The target was an aminotransferase class I/II-fold pyridoxal phosphate-dependent enzyme from Streptomyces.

Target sequence: MAWEHLLQELLTADLTAELSKRRSALDERRQATLNALAVVPGVHVDADARGAFFVFADVSGTHGLRSGDRTISSAADFAELLLAQANVAVVPGSDFAAPDHVRISYTVSPDRLTEALERTGAFVAGLT

Starting nanobody, numbered sequentially along the chain: EVQLVESGGGLVQAGGSLRLSCVASGITRPLDFTAWYRQPPGNERDWVATIVRSMTSYADSVKGRFTVSRDNAKNTLYLQMNSLEPEDTATYYCWDLHYSIWGQGTLVTVSS

Backbone model:
């Protein structure tokens, strides 16, 4: 990204090493999030992550499934029901021309990320 | 100081089984988001399996052959590896999200 490129041009050797550690830790967290989402049926993560701090997940595999009396027919339905039933907030991709996707941040604290993934997994596992 | 220590690696014939352990010490909370990785000789580290509390996921290349599990009483993660193939030869590492740490690795060599 342009901001990261500019930072690297301004770095000293010591500052460069510290920034590289931070980027490696974010990349490890992104990879862990991508791999953990594979436990969630009906959710597929595209390799094309557009931000350094989030991933886009294809939730179209949940379309047609039911949460109680509600049928999921869109990523917006998925996001709404996930928030209502599991207290996990994701951003539906209709705001980003990706109507079958949700945006998931992985830069929250490890505790929050772990809880969000567990609640999302339980929510999807409860769909009928 | 938090540490992860892998063990259980060794030489095994193709078709064989091994069980790897990853023992955590110095932790102040249960390990609940951990993963196994492997680094084949001369290659980059590849993801193998993840366990998030009770949920597990696996790389396609090991699905059906490997099982990840956790014993919270022992602060230990396990990787049960069955039907081993020469392509499974690698140094195996465990990793934890909360502490953001790696173990030192344990070498698995699968001979034909």
């Amino acid at each position: 990204m342009a901001w990261e490129h500019l930072l690297q041009e301004l770095l000293t050797a010591d500052l460069t090493a510290e920034l590289s550690k931070r980027r490696s830790a974010l990349d490890e967290r992104r990879q862990a999030t991508l791999n953990a989402l594979a436990v969630v049926p009906g959710v597929h993560v595209d390799a094309d992550a557009r931000g350094a701090f989030f991933v886009f997940a294809d939730v179209s595999g949940t379309h047609g499934l039911r949460s109680g009396d509600r049928t999921i027919s869109s990523a917006a339905d998925f996001a709404e029901l996930l928030l209502a039933q599991a207290n996990v907030a994701v951003v539906p991709g209709s705001d980003f021309a990706a109507p079958d996707h949700v945006r998931i941040s992985y830069t929250v604290s490890p505790d929050r990320l772990t809880e969000a993934l567990e609640r999302t997994g339980a929510f999807v596992a409860g769909l009928t | 100081e938090v540490q992860l220590v892998e063990s259980g690696g060794g030489l095994v014939q193709a078709g064989g089984s091994l069980r790897l352990s990853c023992v955590a010490s110095g932790i102040t909370r249960p390990l609940d988001f951990t993963a196994w990785y492997r680094q084949p000789p001369g290659n980059e580290r590849d993801w193998v399996a993840t366990i998030v509390r009770s949920m597990t996921s696996y790389a396609d290349s090991v699905k059906g052959r490997f099982t990840v599990s956790r014993d919270n009483a022992k602060n230990t993660l396990y990787l049960q590896m069955n039907s081993l193939e020469p392509e499974d030869t690698a140094t195996y590492y465990c990793w934890d999200l909360h502490y953001s740490i790696w173990g030192q690795g344990t070498l698995v060599t699968v001979s034909s």

All structures and binding changes described here were computed, and none was checked by experiment.

## Step 1: position 53

R53→Q was predicted to bind much more weakly than the starting design, which remained the baseline. In CDR2, R53 had rested against target T114 and formed salt bridges with E115 and E118. The variant could not be placed reliably, perhaps because a shorter, neutral glutamine cannot pair with those negative charges.

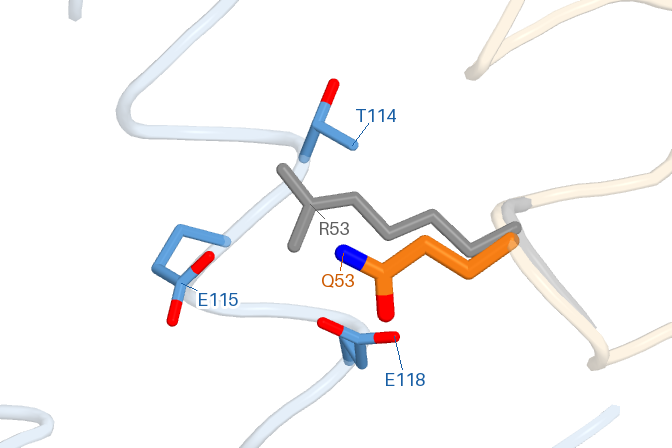
R53→Q overlaid on the earlier pose near target T114, E115 and E118, with the old side chain gray, the new one orange and target residues blue. Each close-up shows one of several predicted models, with close polar atoms joined by dashes; the text goes by what most predictions agree on, which may be fewer bonds.

## Step 2: position 55

With M55→H, the modelled interaction got far weaker. This CDR2 methionine had lain against target V39, E118 and G121, whereas histidine gave no dependable complex. A rigid, polar ring probably fits there less well than a flexible, nonpolar chain.

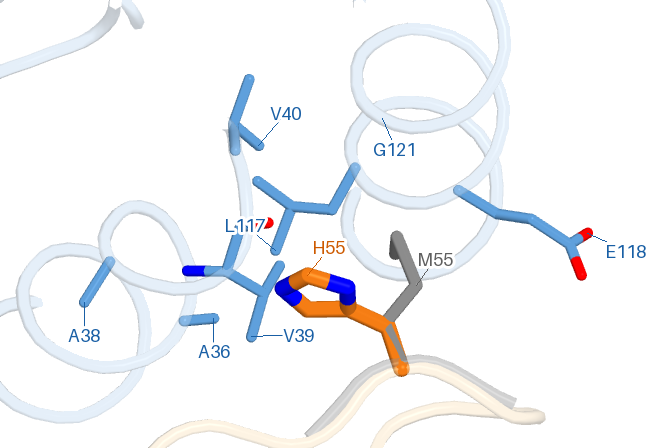
M55→H overlaid on the earlier pose, with target residues including V39, E118 and G121.

## Step 3: positions 50 and 97

T50→K + L97→W scored far below the baseline. T50 in CDR2 had touched target A36, and L97 in CDR3 had nestled against target R29, P110 and L113. No trustworthy pose emerged. Either larger side chain could have crowded the interface.

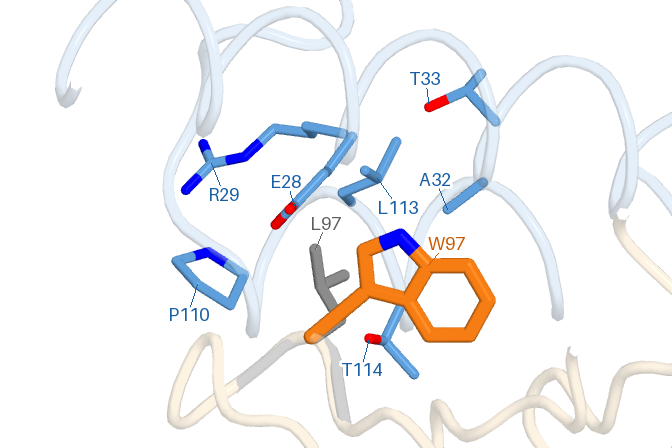
L97→W overlaid on the earlier pose, with target residues including R29, P110 and L113.

## Step 4: positions 32 and 57

D32→S + S57→G was predicted to bind more tightly and became the baseline. Position 32 in CDR1 only grazed target T114, before and after. In CDR2, glycine gave up the serine's hydrogen bond to the backbone of target N35 and kept just faint contact with A38 and V39. Meanwhile, binder Y37 gained a hydrogen bond to N35.

Removing a negative charge near an acidic helix may have helped, as may a more flexible backbone, but neither substitution was tested alone.

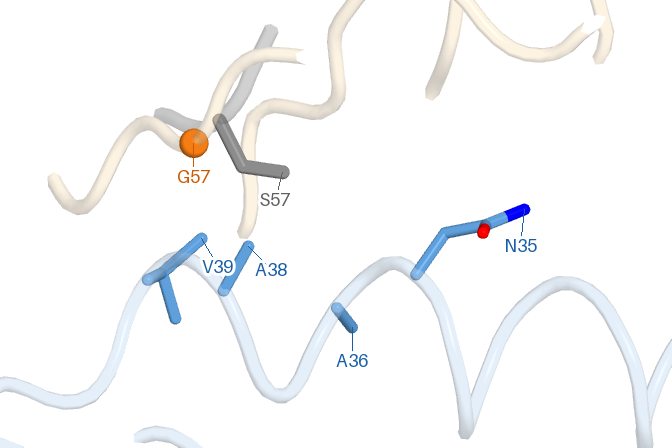
S57→G beside target N35, A36, A38 and V39.

## Step 5: position 53

The predicted effect of R53→W was negative. Tryptophan kept the contacts with target T114 and E118, but the salt bridge to E118 became a hydrogen bond, and binder L97 lost touch with target R29. Together with the glutamine result, this suggested that positive charge matters here.

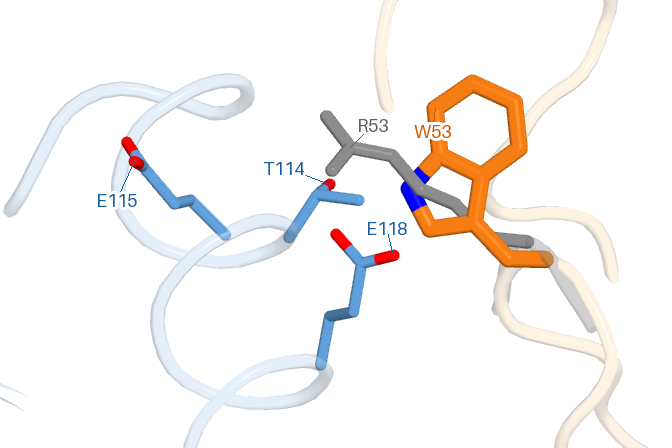
R53→W beside target T114, E115 and E118.

## Step 6: position 33

F33→Q made binding much less likely, by the model. This CDR1 phenylalanine had covered a largely nonpolar patch of target A32, A36, L113, T114 and L117. With glutamine the binding mode was unresolved, plausibly because a polar amide is a poor substitute for a broad hydrophobic ring.

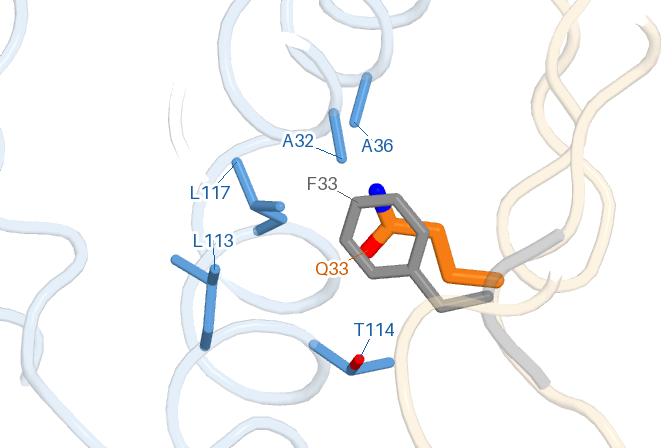
F33→Q beside target A32, A36, L113, T114 and L117.

## Step 7: position 97

L97→G weakened the modelled interaction sharply and left the nanobody's position uncertain. Glycine has no side chain to fill the space against target R29, P110 and L113, and it may also have loosened CDR3.

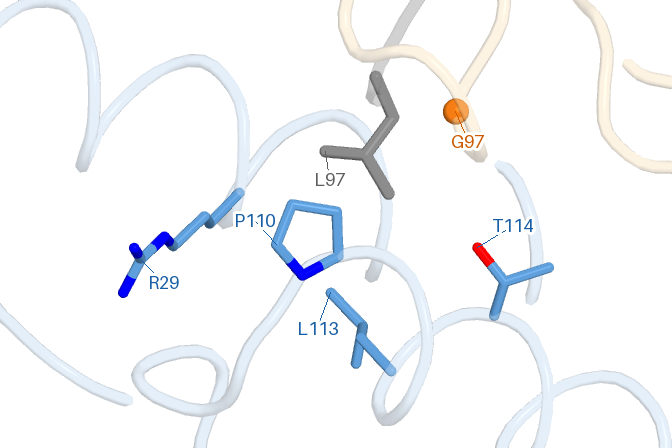
L97→G beside target R29, P110, L113 and T114.

## Step 8: positions 33 and 97

F33→Q + L97→H fell far below the baseline in predicted binding, with no credible complex. Both hydrophobic side chains that had met target L113 were now polar. Since F33→Q alone had already caused a large drop, little could be learned about the histidine.

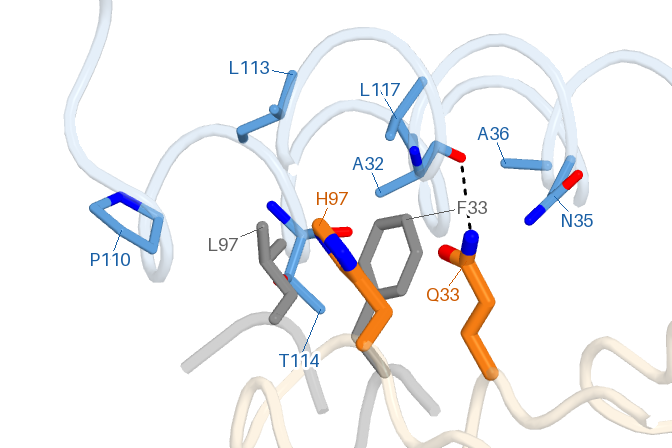
F33→Q + L97→H, with target residues including A32, P110, L113 and L117.

## Step 9: positions 32 and 33

S32→G + F33→L was predicted to bind more weakly. Position 32 still only skimmed target T114, while leucine brushed the patch that phenylalanine had covered and no longer reached L113. Binder R53 also lost contact with T114, although binder H98 gained a hydrogen bond to target D111. Leucine may be too small here, but the glycine could have contributed.

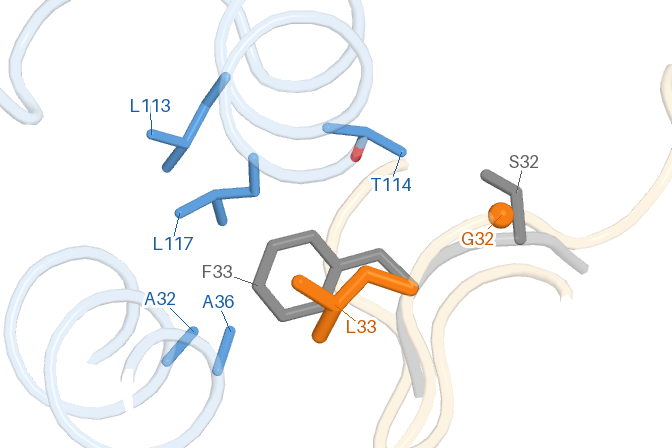
S32→G + F33→L beside target A32, A36, L113, T114 and L117.

## Step 10: position 57

For G57→N, the predicted effect was strongly negative. Glycine had made only slight contact with target A38 and V39, yet asparagine yielded no reliable pose. Serine had been accommodated at the start, so there may be room for only a small residue.

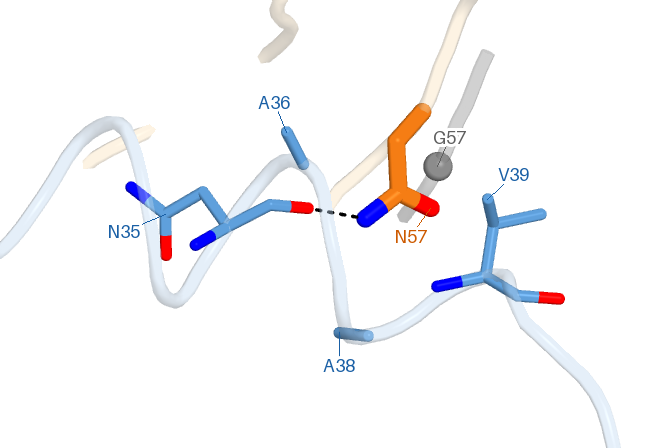
G57→N beside target N35, A36, A38 and V39.

## Step 11: position 95

W95→R scored far below the baseline. The CDR3 tryptophan had lain against target E28 and A32. Arginine could in principle pair with E28, but the model found no convincing arrangement, suggesting that the ring's broad surface mattered more than a complementary charge.

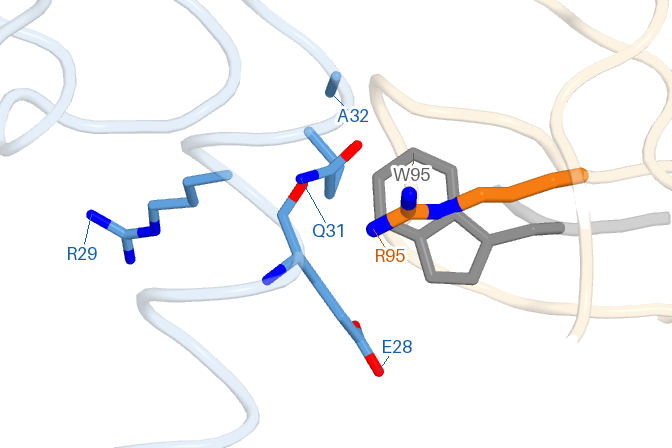
W95→R beside target E28, R29, Q31 and A32.

## Step 12: positions 52 and 97

With V52→I + L97→E, the model made binding far less likely and settled on no clear pose. V52 in CDR2 had touched target T114. Isoleucine added little bulk, whereas glutamate brought a charge to the leucine's site by target P110 and L113. Glutamate seemed the likelier cause, though it was not isolated.

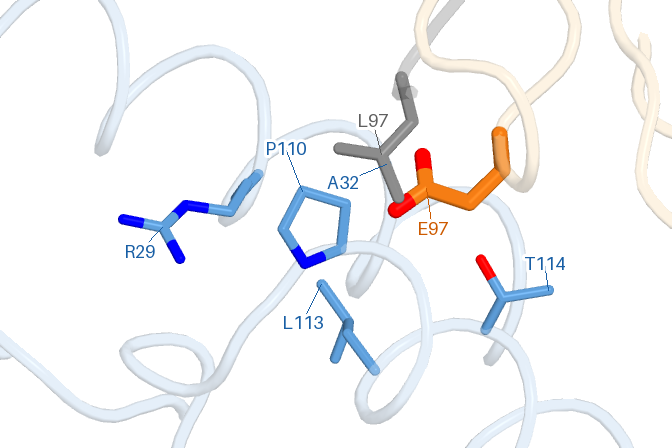
L97→E, with target residues including R29, P110 and L113.

## Step 13: positions 52 and 97

V52→Y + L97→R was predicted to bind much more weakly, again without a dependable complex. Tyrosine may have been too bulky beside target T114, and arginine may have been repelled by target R29. Their effects could not be separated, and the baseline kept V52 and L97.

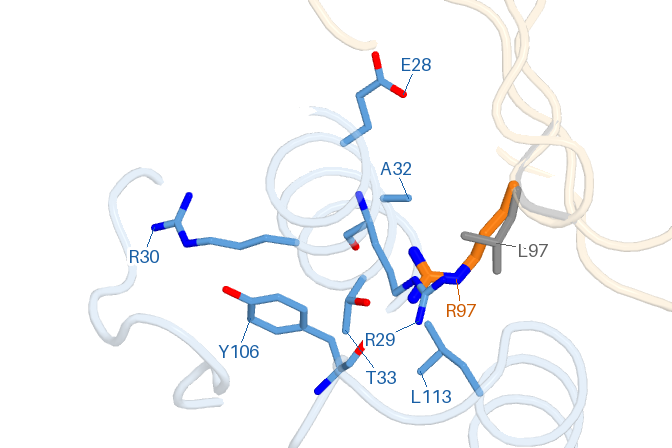
L97→R overlaid on the earlier pose, with target residues including E28, R29 and L113.

## Step 14: position 34

T34→N strengthened the modelled interaction and was carried forward. Neither side chain at this CDR1 position made lasting contact with the target. Elsewhere, binder M55 gained contact with target L117 and binder H98 with target P110, while the hydrogen bond from binder Y37 to target N35 disappeared. The effect was presumably indirect, through a small shift in the loops.

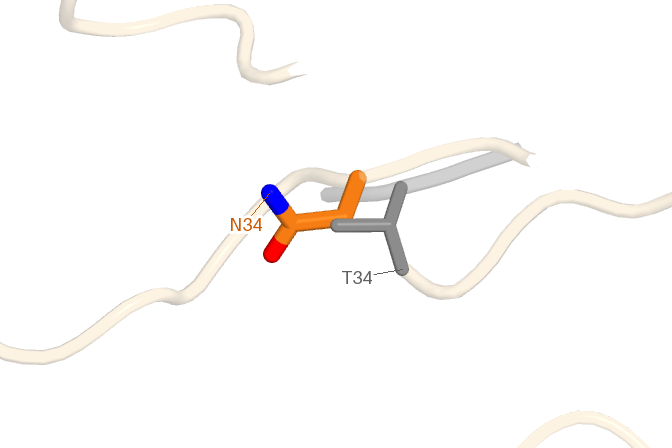
T34→N, with no target residue close enough to be drawn.

## Step 15: positions 57 and 98

G57→S + H98→Y scored below the baseline, and the nanobody adopted a different pose. Serine met target P41, where glycine had grazed V39. In CDR3, tyrosine met target T114, where histidine had touched P110. With the whole binder repositioned, neither substitution could be singled out.

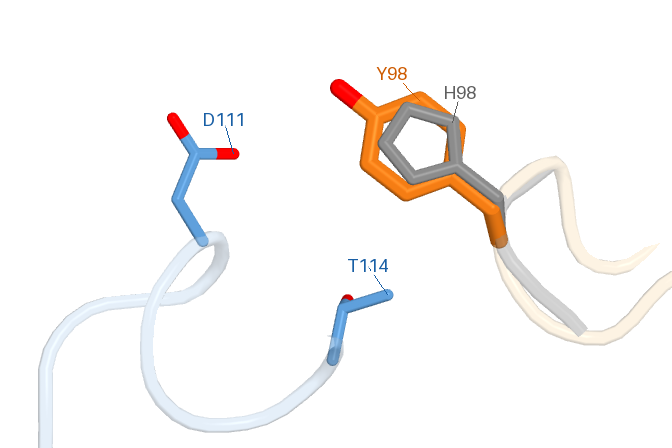
H98→Y near target D111 and T114, with the old binder overlaid on the new pose.

## Step 16: position 33

The predicted effect of F33→E was large and negative, and no reliable placement was found. Phenylalanine had been seated against target A32, L113, T114 and L117. Burying a carboxylate there would probably be costly, in keeping with the glutamine result.

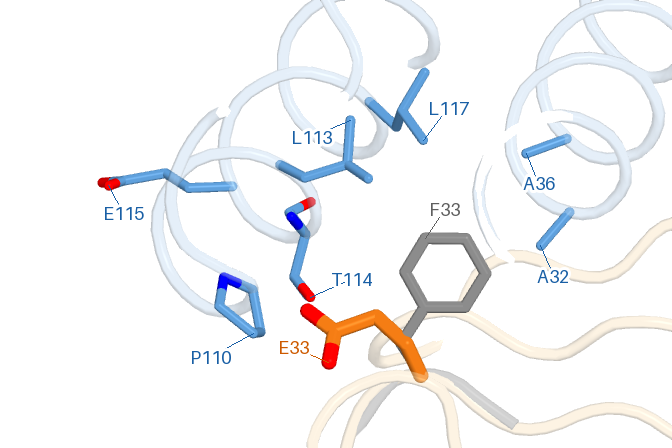
F33→E overlaid on the earlier pose, with target residues including A32, L113, T114 and L117.

## Step 17: position 56

T56→I was predicted to bind more tightly and was kept. Both threonine and isoleucine at this CDR2 position made only glancing contact with target V39, so the contacts did not explain the gain.

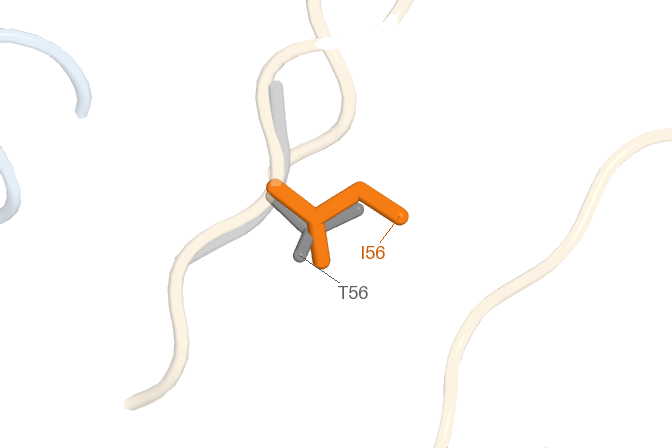
T56→I, with no target residue close enough to be drawn.

## The final design

The best design carried D32→S + T34→N + T56→I + S57→G. It was predicted to bind much more tightly than the start, with a confidently modelled interface.

Final sequence: EVQLVESGGGLVQAGGSLRLSCVASGITRPLSFNAWYRQPPGNERDWVATIVRSMIGYADSVKGRFTVSRDNAKNTLYLQMNSLEPEDTATYYCWDLHYSIWGQGTLVTVSS

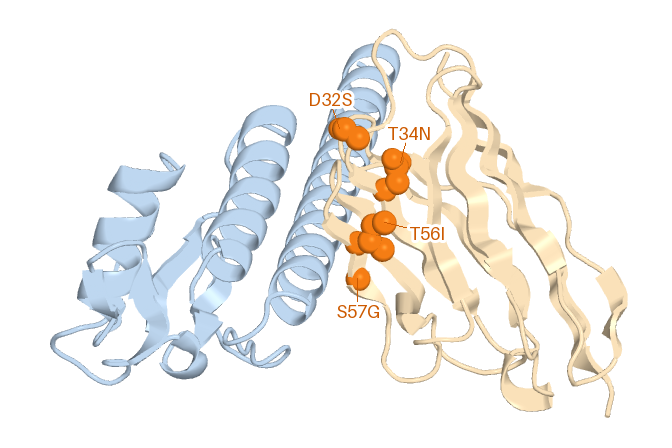
The final complex, with the target pale blue, the binder pale orange and side chains that differ from the start as orange spheres.

## What the predictions favored

The predictions favored hydrophobic cover for the target's helical face. Binder F33 supplied an aromatic ring against target A32, T114 and L117, M55 a flexible nonpolar chain against A36 and L117, and L97 an aliphatic one against R29 and P110. The ring of binder W95 lay against target E28 and A32.

The target's acidic residues called for positive charges and hydrogen-bond donors. In the final model, binder R53 paired with E118, which also hydrogen-bonded to binder S54, while binder R29 paired with D111. Binder W95 and framework W102 both hydrogen-bonded to E28. Binder V52 against target T114 and W47 against target N35 completed the interface. Of these, binder R29, W47, S54 and W102 were never varied.

The model disfavored polar or charged replacements at binder positions 33, 55 and 95, losing the charge at 53, removing the side chain at 97, and asparagine at 57. Its gains came from the edges of the interface and from a residue out of contact, with the central side chains left intact.